# Refining a minibinder against RNA pyrophosphohydrolase

The target is an RNA pyrophosphohydrolase from Acetobacteraceae, and the binder is a helical minibinder of 94 residues.

Target sequence: MPDLPYRRNVGAALFNADGRVLVARRADVARDAWQLPQGGLDEGEDPRIAVLRELREEIGTDHAEIIGEVGEWLNYDLPPELLGKALRGRYRGQTQKWFALRFLGDDSEIRLDLDPHPEFNAWRWAELAELPEIVVAFRRPIYRRLAEEFARFAQGA

Starting binder sequence: SEEEKDEKELEKIIKELEKYLKKVVESGIIDKDISFEIYEKVDKFFEKHKDSDFARKLRLRISKLEDEFIKYKNEKVEYIFEVLYVSSSMHRGQ

Predicted starting complex, target first:
């Protein structure tokens, strides 16, 4: 069982000109569950293509350019309680490729309401350094790593 | 109808989860067998319904329970909700 594969995922740290990063609040929970845009990769999909697709799907715009990436895939292991059960027992967790992107559009281009069942119901520009403190616990270790890896982009254009 | 059966299944899951959470608050103990049974039922419901209205309803009902239980500041209850949140996130293709 410890040999289960990771499910591949891609994530986006989308920076505005002021060096703040887009965070979005989950629409399907009552708690303030903030996160960066992220989602699964299709079989054989290039992560650089996938991250732009996820932005378009989740926040309504892909008007951005990739300016950096974490050099390695970052792993999240499922809690022990979910191993062998979640996702039909196929995966031990997720492995995530993280990109930093520069937003090239106006804030008005960000739309959460283009999908009839939106992923997110609110968004805001946040300080990169605050991310580990605003995300749910299971995301926190990776978001600490992102705050360190992408600090050079948080100082604006 | 299939819709009525699915609504009854959803309500049953929430009822069982709420009962279990109250027991955890009172005892301070996680029952691994009950937890696994609930996690399995929730996971199967998400798998069956994926991104449908029923999957969204279950997520919101679980979140409503979380809001109701926040006042107890119980670490075991908080952990249960974190596991359920992970399960929910994985089924959204996240």
């Amino acid at each position: 069982m410890p040999d289960l594969p990771y499910r591949r995922n891609v994530g986006a740290a989308l920076f505005n000109a002021d060096g703040r990063v887009l965070v979005a609040r989950r629409a399907d929970v009552a708690r303030d569950a903030w996160q960066l845009p992220q989602g699964g990769l299709d079989e054989g999909e290039d992560p650089r293509i996938a991250v732009l697709r996820e932005l378009r799907e989740e926040i309504g715009t892909d008007h951005a350019e990739i300016i950096g990436e974490v050099g390695e895939w970052l792993n999240y292991d499922l809690p022990p309680e979910l191993l062998g059960k979640a996702l039909r027992g196929r995966y031990r967790g997720q492995t995530q490729k993280w990109f930093a992107l520069r937003f090239l559009g106006d804030d008005s281009e960000i739309r959460l309401d283009l999908d009839p069942h939106p992923e997110f119901n609110a968004w805001r520009w946040a300080e990169l350094a605050e991310l580990p403190e605003i995300v749910v616990a299971f995301r926190r270790p990776i978001y600490r790593r992102l705050a360190e890896e992408f600090a050079r982009f948080a100082q604006g254009a | 109808s299939e819709e009525e059966k699915d609504e009854k299944e959803l309500e049953k899951i929430i009822k069982e989860l709420e009962k279990y959470l109250k027991k955890v608050v009172e005892s301070g103990i996680i029952d691994k067998d009950i937890s696994f049974e609930i996690y399995e039922k929730v996971d199967k419901f998400f798998e069956k319904h994926k991104d449908s209205d029923f999957a969204r309803k279950l997520r919101l009902r679980i979140s409503k329970l979380e809001d109701e239980f926040i006042k107890y500041k119980n670490e075991k209850v908080e952990y249960i909700f974190e596991v359920l949140y992970v399960s929910s996130s994985m089924h959204r293709g996240q």

The site on the target includes a loop running from D28 to R31, a stretch from Y76 to R88 that mixes hydrophobic and charged side chains, and a patch where V136 and F138 lie near R26 and R139.

Nothing here has been tested in the laboratory: the structures and all effects on binding are computed predictions. Each step compares a variant with the reference, meaning the best design so far.

## 1. E66R and S87R

With E66R and S87R, the modelled interface deteriorates sharply. In the reference, binder E66 on helix 3 forms a salt bridge with target R31, and binder S87 on helix 4 rests against target L82. The variant cannot be placed reliably on the target. Repulsion from R31 and a bulky charge beside a leucine are both plausible causes. The starting design remains the reference.

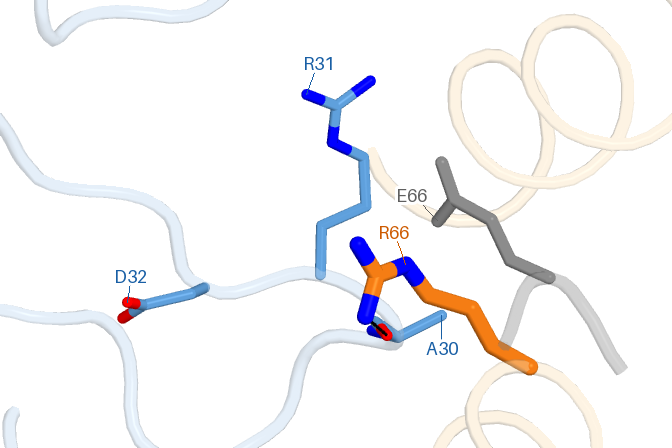
E66R near target A30, R31 and D32, with the old side chain in gray, the new one in orange and target residues in blue. In every panel, a dashed line is a polar contact in that particular model; the text goes by what most predictions agree on, which may be fewer bonds.

## 2. Y39E and Q94Y

The modelled interface deteriorates when Y39E is paired with Q94Y, and neither is kept. Binder Y39 on helix 2 lies against target E81, where a glutamate would probably be repelled. The binder's terminal Q94 hydrogen-bonds to target Q35 and E119, a pattern tyrosine may not reproduce. The variant's pose is uncertain, so these explanations rest on the old contacts alone.

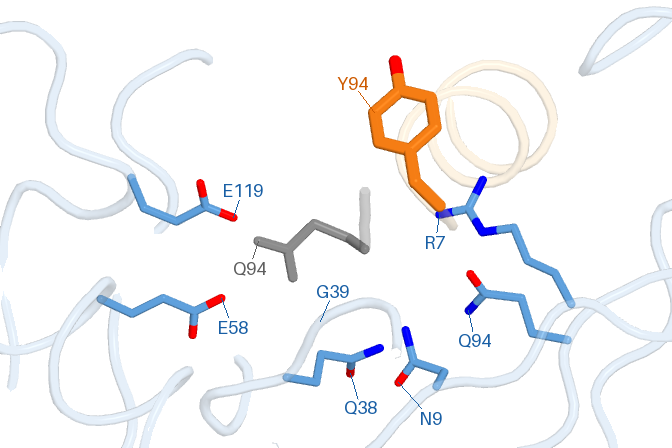
Binder Q94Y, with the variant laid onto the reference pose, among target residues including R7, N9, Q38 and E119.

## 3. S89F

S89F improves the modelled interface. The serine on binder helix 4 hydrogen-bonds to target R26, whereas the phenylalanine packs against target R26, V29, V136 and F138. Covering this largely hydrophobic patch is probably worth more than the polar contact given up. Elsewhere, binder Q94 gains a hydrogen bond to target R26, while binder R56 loses its bond to target H117. This variant becomes the reference.

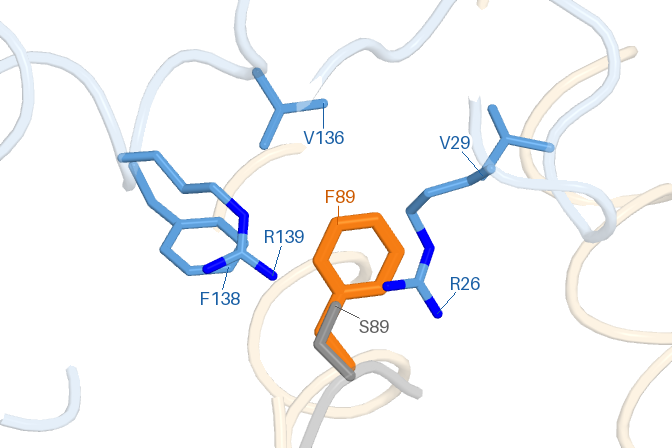
S89F with target R26, V29, V136, F138 and R139.

## 4. F36D and S88Y

Together, F36D and S88Y leave the modelled interface essentially unchanged. On binder helix 2, position 36 trades packing against target E81 for a salt bridge with target K85. On helix 4, the tyrosine touches and hydrogen-bonds to target D28, where serine had no lasting partner. However, binder R59 loses its salt bridge to D28, and binder F89 slips away from target V29 and V136. Gains and losses may cancel, and the reference stands.

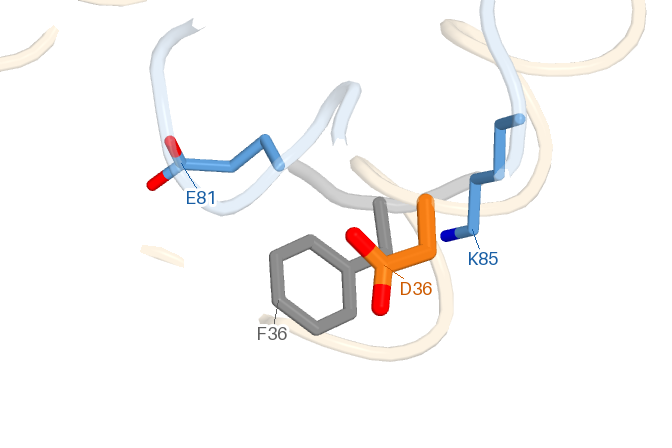
F36D beside target E81 and K85.

## 5. D43Q

After D43Q, the modelled interface deteriorates. The aspartate on binder helix 2 touches target A86; the longer glutamine also reaches target K85 and hydrogen-bonds to the A86 backbone. The cost may lie farther away, since binder Y85 leaves target V29 and binder Q94 loses hydrogen bonds to target R26 and Q94. Extra contacts at the substituted position need not help the whole interface. D43 stays.

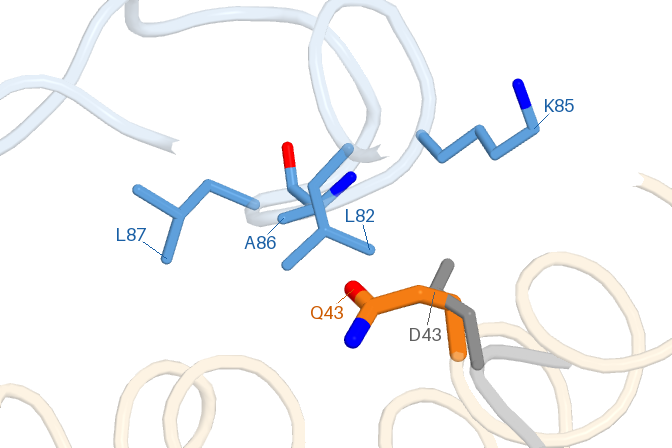
D43Q with target L82, K85, A86 and L87.

## 6. F36D and R59F

Combining F36D with R59F improves the modelled interface greatly. Binder D36 again forms a salt bridge with target K85. On helix 3, position 59 gives up its salt bridge with target D28, and the new ring lies against both D28 and V29, plausibly shielding the nonpolar part of that loop. F36D brings no net gain in step 4, which hints that F59 matters, but neither substitution is tested alone. Both enter the reference.

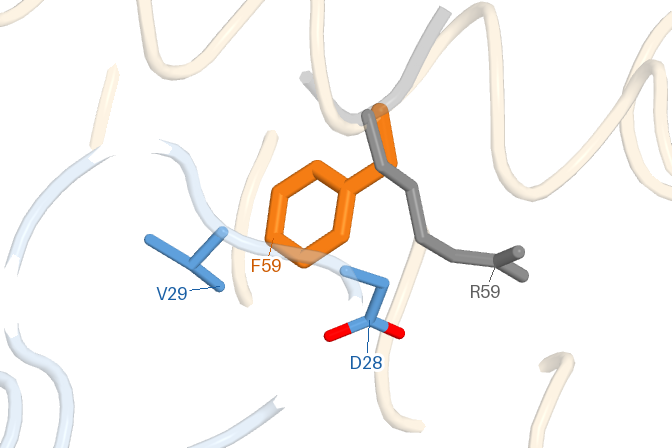
R59F next to target D28 and V29.

## 7. D43Y

D43Y makes the modelled interface deteriorate severely. In the current reference, binder D43 touches target A86 and hydrogen-bonds to the backbone of target L87. Tyrosine engages target K85 instead, and the salt bridge from binder D36 to that lysine disappears, as does the backbone hydrogen bond from binder M90 to target R7. The large ring seems to disturb how helix 2 meets this loop, and it is not kept.

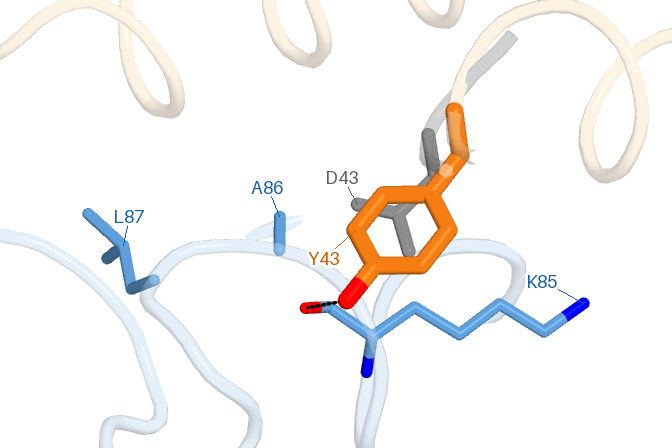
D43Y alongside target K85, A86 and L87.

## 8. S63I and Y79K

A large deterioration of the modelled interface follows S63I and Y79K. Binder S63 on helix 3 sits against target V29 and hydrogen-bonds to the backbone of A30, which an isoleucine side chain cannot do. Binder Y79 on helix 4 touches and hydrogen-bonds to target E81. Lysine could in principle pair with that glutamate, but no dependable pose emerges to show it. The reference is retained.

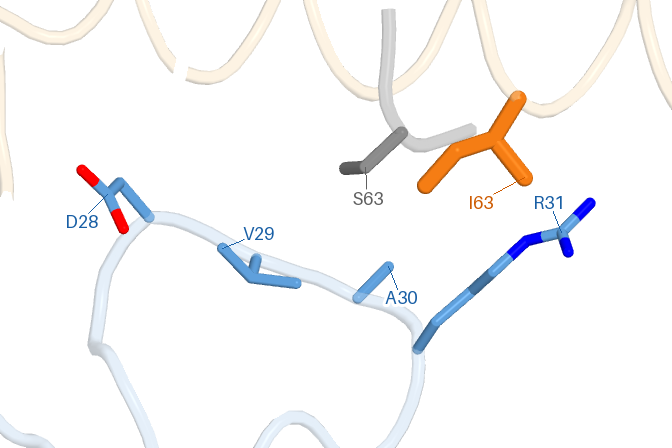
S63I by target D28, V29, A30 and R31.

## 9. S63Y

With S63Y alone, the modelled interface deteriorates drastically, and the variant has no trustworthy placement. Serine approaches the target backbone at A30 closely enough to hydrogen-bond, so there is probably little room for an aromatic ring. Crowding could also contribute to the isoleucine result in step 8. The binder keeps S63.

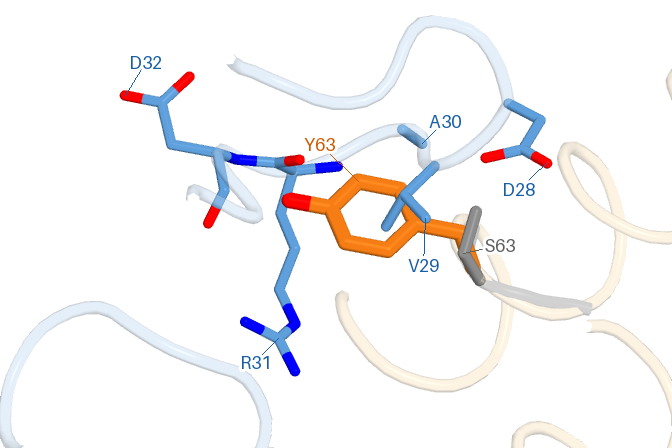
S63Y, with the variant laid onto the reference pose, beside target D28 through D32.

## 10. L60Q and K64Y

The modelled interface deteriorates steeply with L60Q and K64Y, both on binder helix 3. L60 packs against target D28 and V29, while glutamine only grazes D28. Binder position 64 contacts target A30 as either lysine or tyrosine. Lost hydrophobic packing at position 60 is the more visible explanation, although the pair does not isolate it. Neither is carried forward.

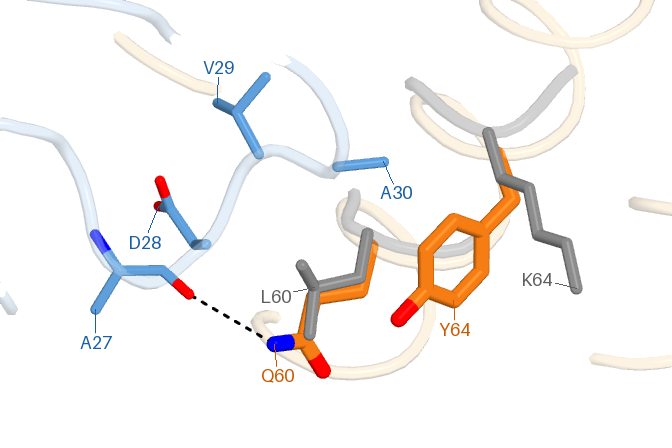
L60Q and K64Y with target A27, D28, V29 and A30.

## 11. D43H

D43H causes a major deterioration of the modelled interface. The variant's position on the target is too uncertain for its contacts to be read. Histidine replaces a compact carboxylate with a ring, and may be unable to preserve the fit against target A86 and the backbone of target L87. Aspartate remains in the reference.

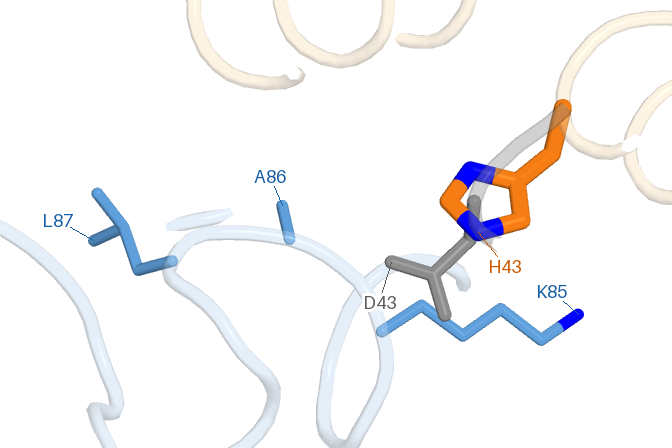
D43H near target K85, A86 and L87.

## 12. D43L and F89I

When D43L accompanies F89I, the modelled interface deteriorates greatly. Binder L43 touches target K85 and A86, but its side chain cannot hydrogen-bond to the backbone of target L87. Binder I89 retains the phenylalanine's partners, target R26 and F138, while binder M90 loses its backbone bond to target R7. Earlier steps cast suspicion on position 43, though the smaller side chain at 89 may also contribute. Both are set aside.

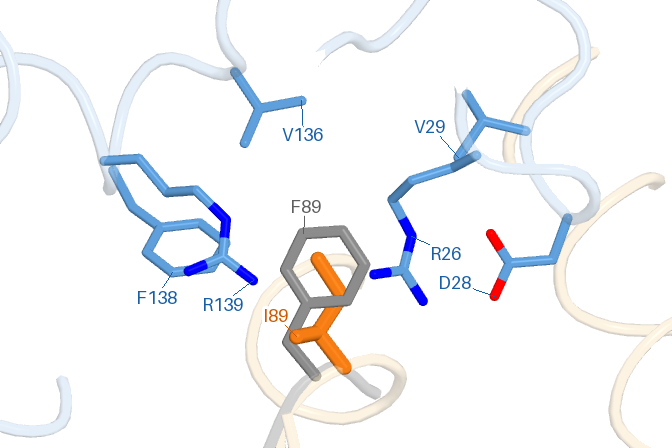
F89I among target R26, D28, V29, V136, F138 and R139.

## 13. Y79R and S87L

The modelled interface improves with Y79R and S87L, both on binder helix 4. Arginine replaces the tyrosine's hydrogen bond and packing at target E81 with a salt bridge. Leucine touches target L82 as serine did, but offers it more nonpolar surface. Binder L60 also gains a backbone-to-backbone hydrogen bond with target D28. Either substitution, or both, could explain the gain, and the pair joins the reference.

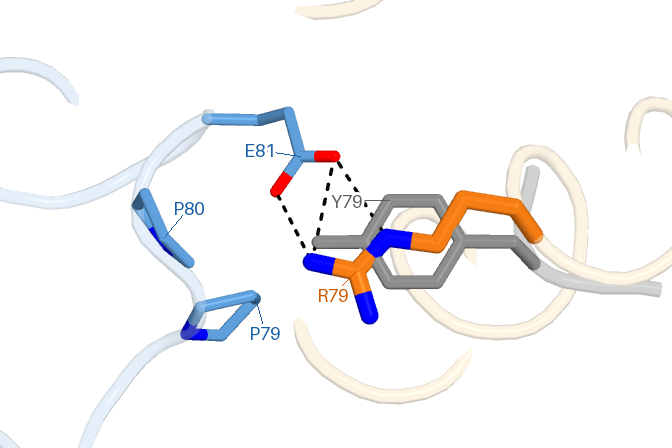
Y79R with target P79, P80 and E81.

## 14. G93Q and Q94S

With G93Q and Q94S in the binder's tail, the modelled interface stays about the same. In the reference, the backbone of binder G93 hydrogen-bonds to target N9, and binder Q94 bonds to target residues including R26, Q35 and Q38. Afterwards, binder Q93 touches and hydrogen-bonds to Q38, while S94 merely brushes target R7. The new glutamine may compensate, or these tail contacts may contribute little. The reference does not change.

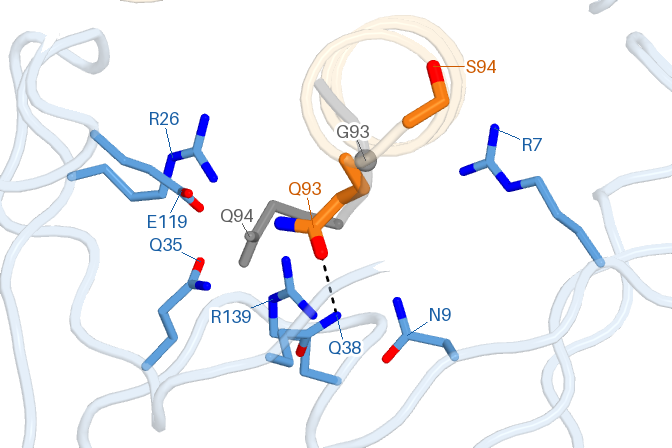
Binder G93Q and Q94S, with the old binder laid onto the new pose, near target residues including R7, N9, R26, Q35 and Q38.

## 15. D43G and L60D

D43G and L60D make the modelled interface deteriorate sharply. Glycine at binder position 43 holds no lasting contact with the target. At binder position 60, aspartate retains target A30 but loses the packing against D28 and V29 and the backbone bond to D28. An acid near D28 may be repelled, and glycine may loosen helix 2. Neither is adopted.

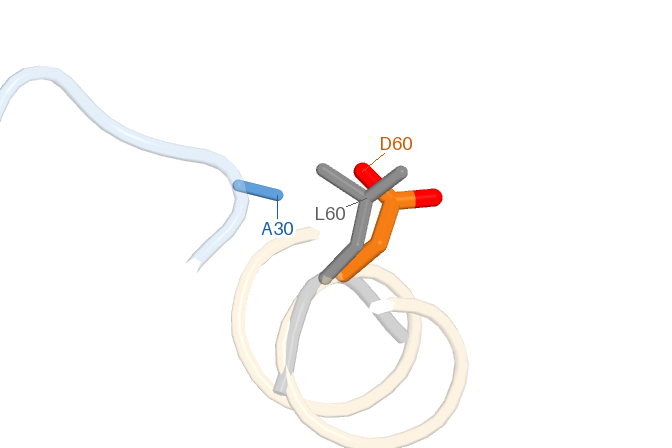
L60D beside target A30, with the old binder laid onto the new pose.

## 16. H91M

Under H91M, the modelled interface deteriorates. Both side chains, near the end of binder helix 4, rest against target L87, so the local contacts do not explain the result. Elsewhere, binder D43 loses target A86, F89 loses target R139, and the G93 backbone no longer bonds to target N9, which may reflect a shift in seating. H91 is retained.

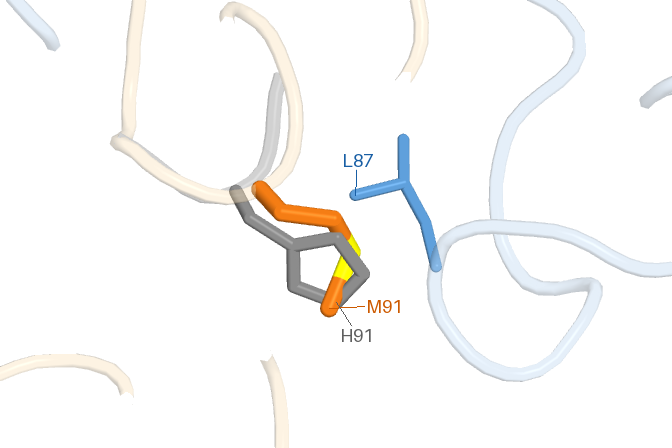
H91M next to target L87.

## 17. V86M

V86M makes no appreciable difference to the modelled interface. The valine on binder helix 4 contacts target Y76, P79, L82 and F138, and methionine keeps all but L82. Binder M90 meanwhile gains packing against target Y76 and Y91. This hydrophobic patch appears to tolerate a longer, flexible side chain without rewarding it, and the reference keeps valine.

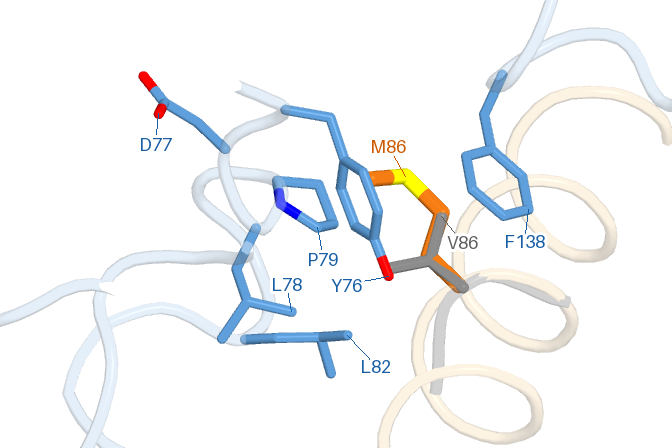
V86M with target Y76 through P79, L82 and F138.

## 18. D36K and F89E

The modelled interface deteriorates with D36K and F89E. Reversing the charge at binder position 36 removes the salt bridge to target K85. Binder E89 forms salt bridges with target R26 and R139 and still touches F138, but no longer reaches V136. The new ion pairs apparently fail to offset the combined losses, whose shares cannot be separated. Neither substitution is kept.

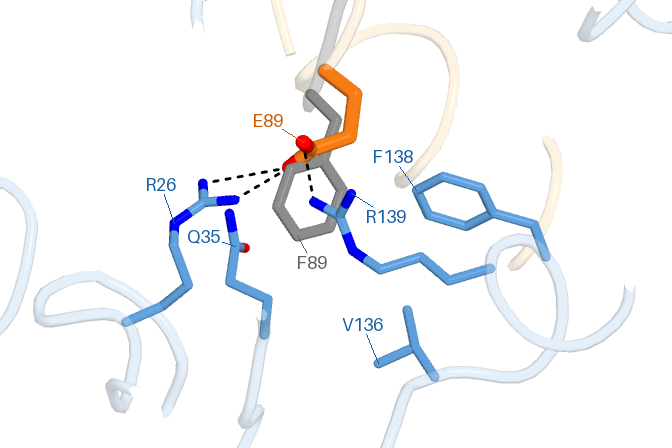
F89E among target R26, Q35, V136, F138 and R139.

## The best design and what the target wants

The best design is the reference established in step 13. It carries F36D, R59F, Y79R, S87L and S89F, and its modelled interface is confidently placed and greatly improved over the start.

Final binder sequence: SEEEKDEKELEKIIKELEKYLKKVVESGIIDKDISDEIYEKVDKFFEKHKDSDFARKLFLRISKLEDEFIKYKNEKVERIFEVLYVLSFMHRGQ

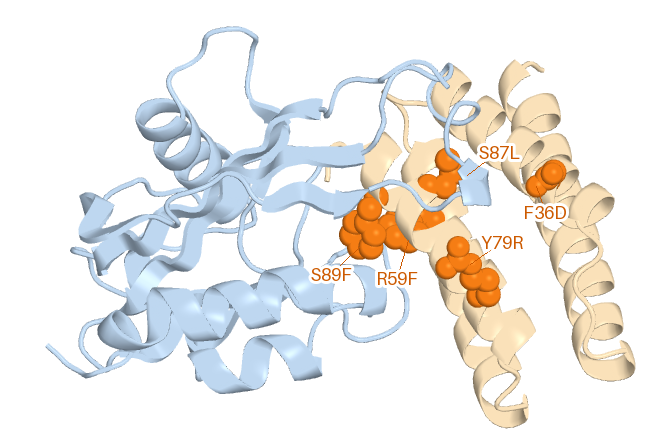
The whole final complex, with the target in pale blue, the binder in pale orange and the side chains that differ from the start as orange spheres.

The predictions favor a hydrophobic face on binder helix 4. An aromatic ring at position 89, against target R26, V136 and F138, is the only gain shown by a substitution made alone. Binder position 86 accepts valine or methionine, leucine at 87 meets target L82, and histidine is preferred to methionine at 91. On helix 3, the favored arrangement covers the target's D28 to A30 loop with nonpolar F59 and L60, beside a small, hydrogen-bonding S63.

Around these surfaces, the best model pairs opposite charges: binder D36 with target K85, E66 with target R31, and R79 with target E81, although each is varied only alongside another substitution. Binder D43, against target A86 and L87, fares better than every replacement tried, while the tail tolerates some change.

The predictions argue against replacing binder D43 or adding bulk at position 63. More tentatively, since the evidence comes from paired substitutions, they disfavor a polar side chain at binder position 60 and new charges that face like charges on the target.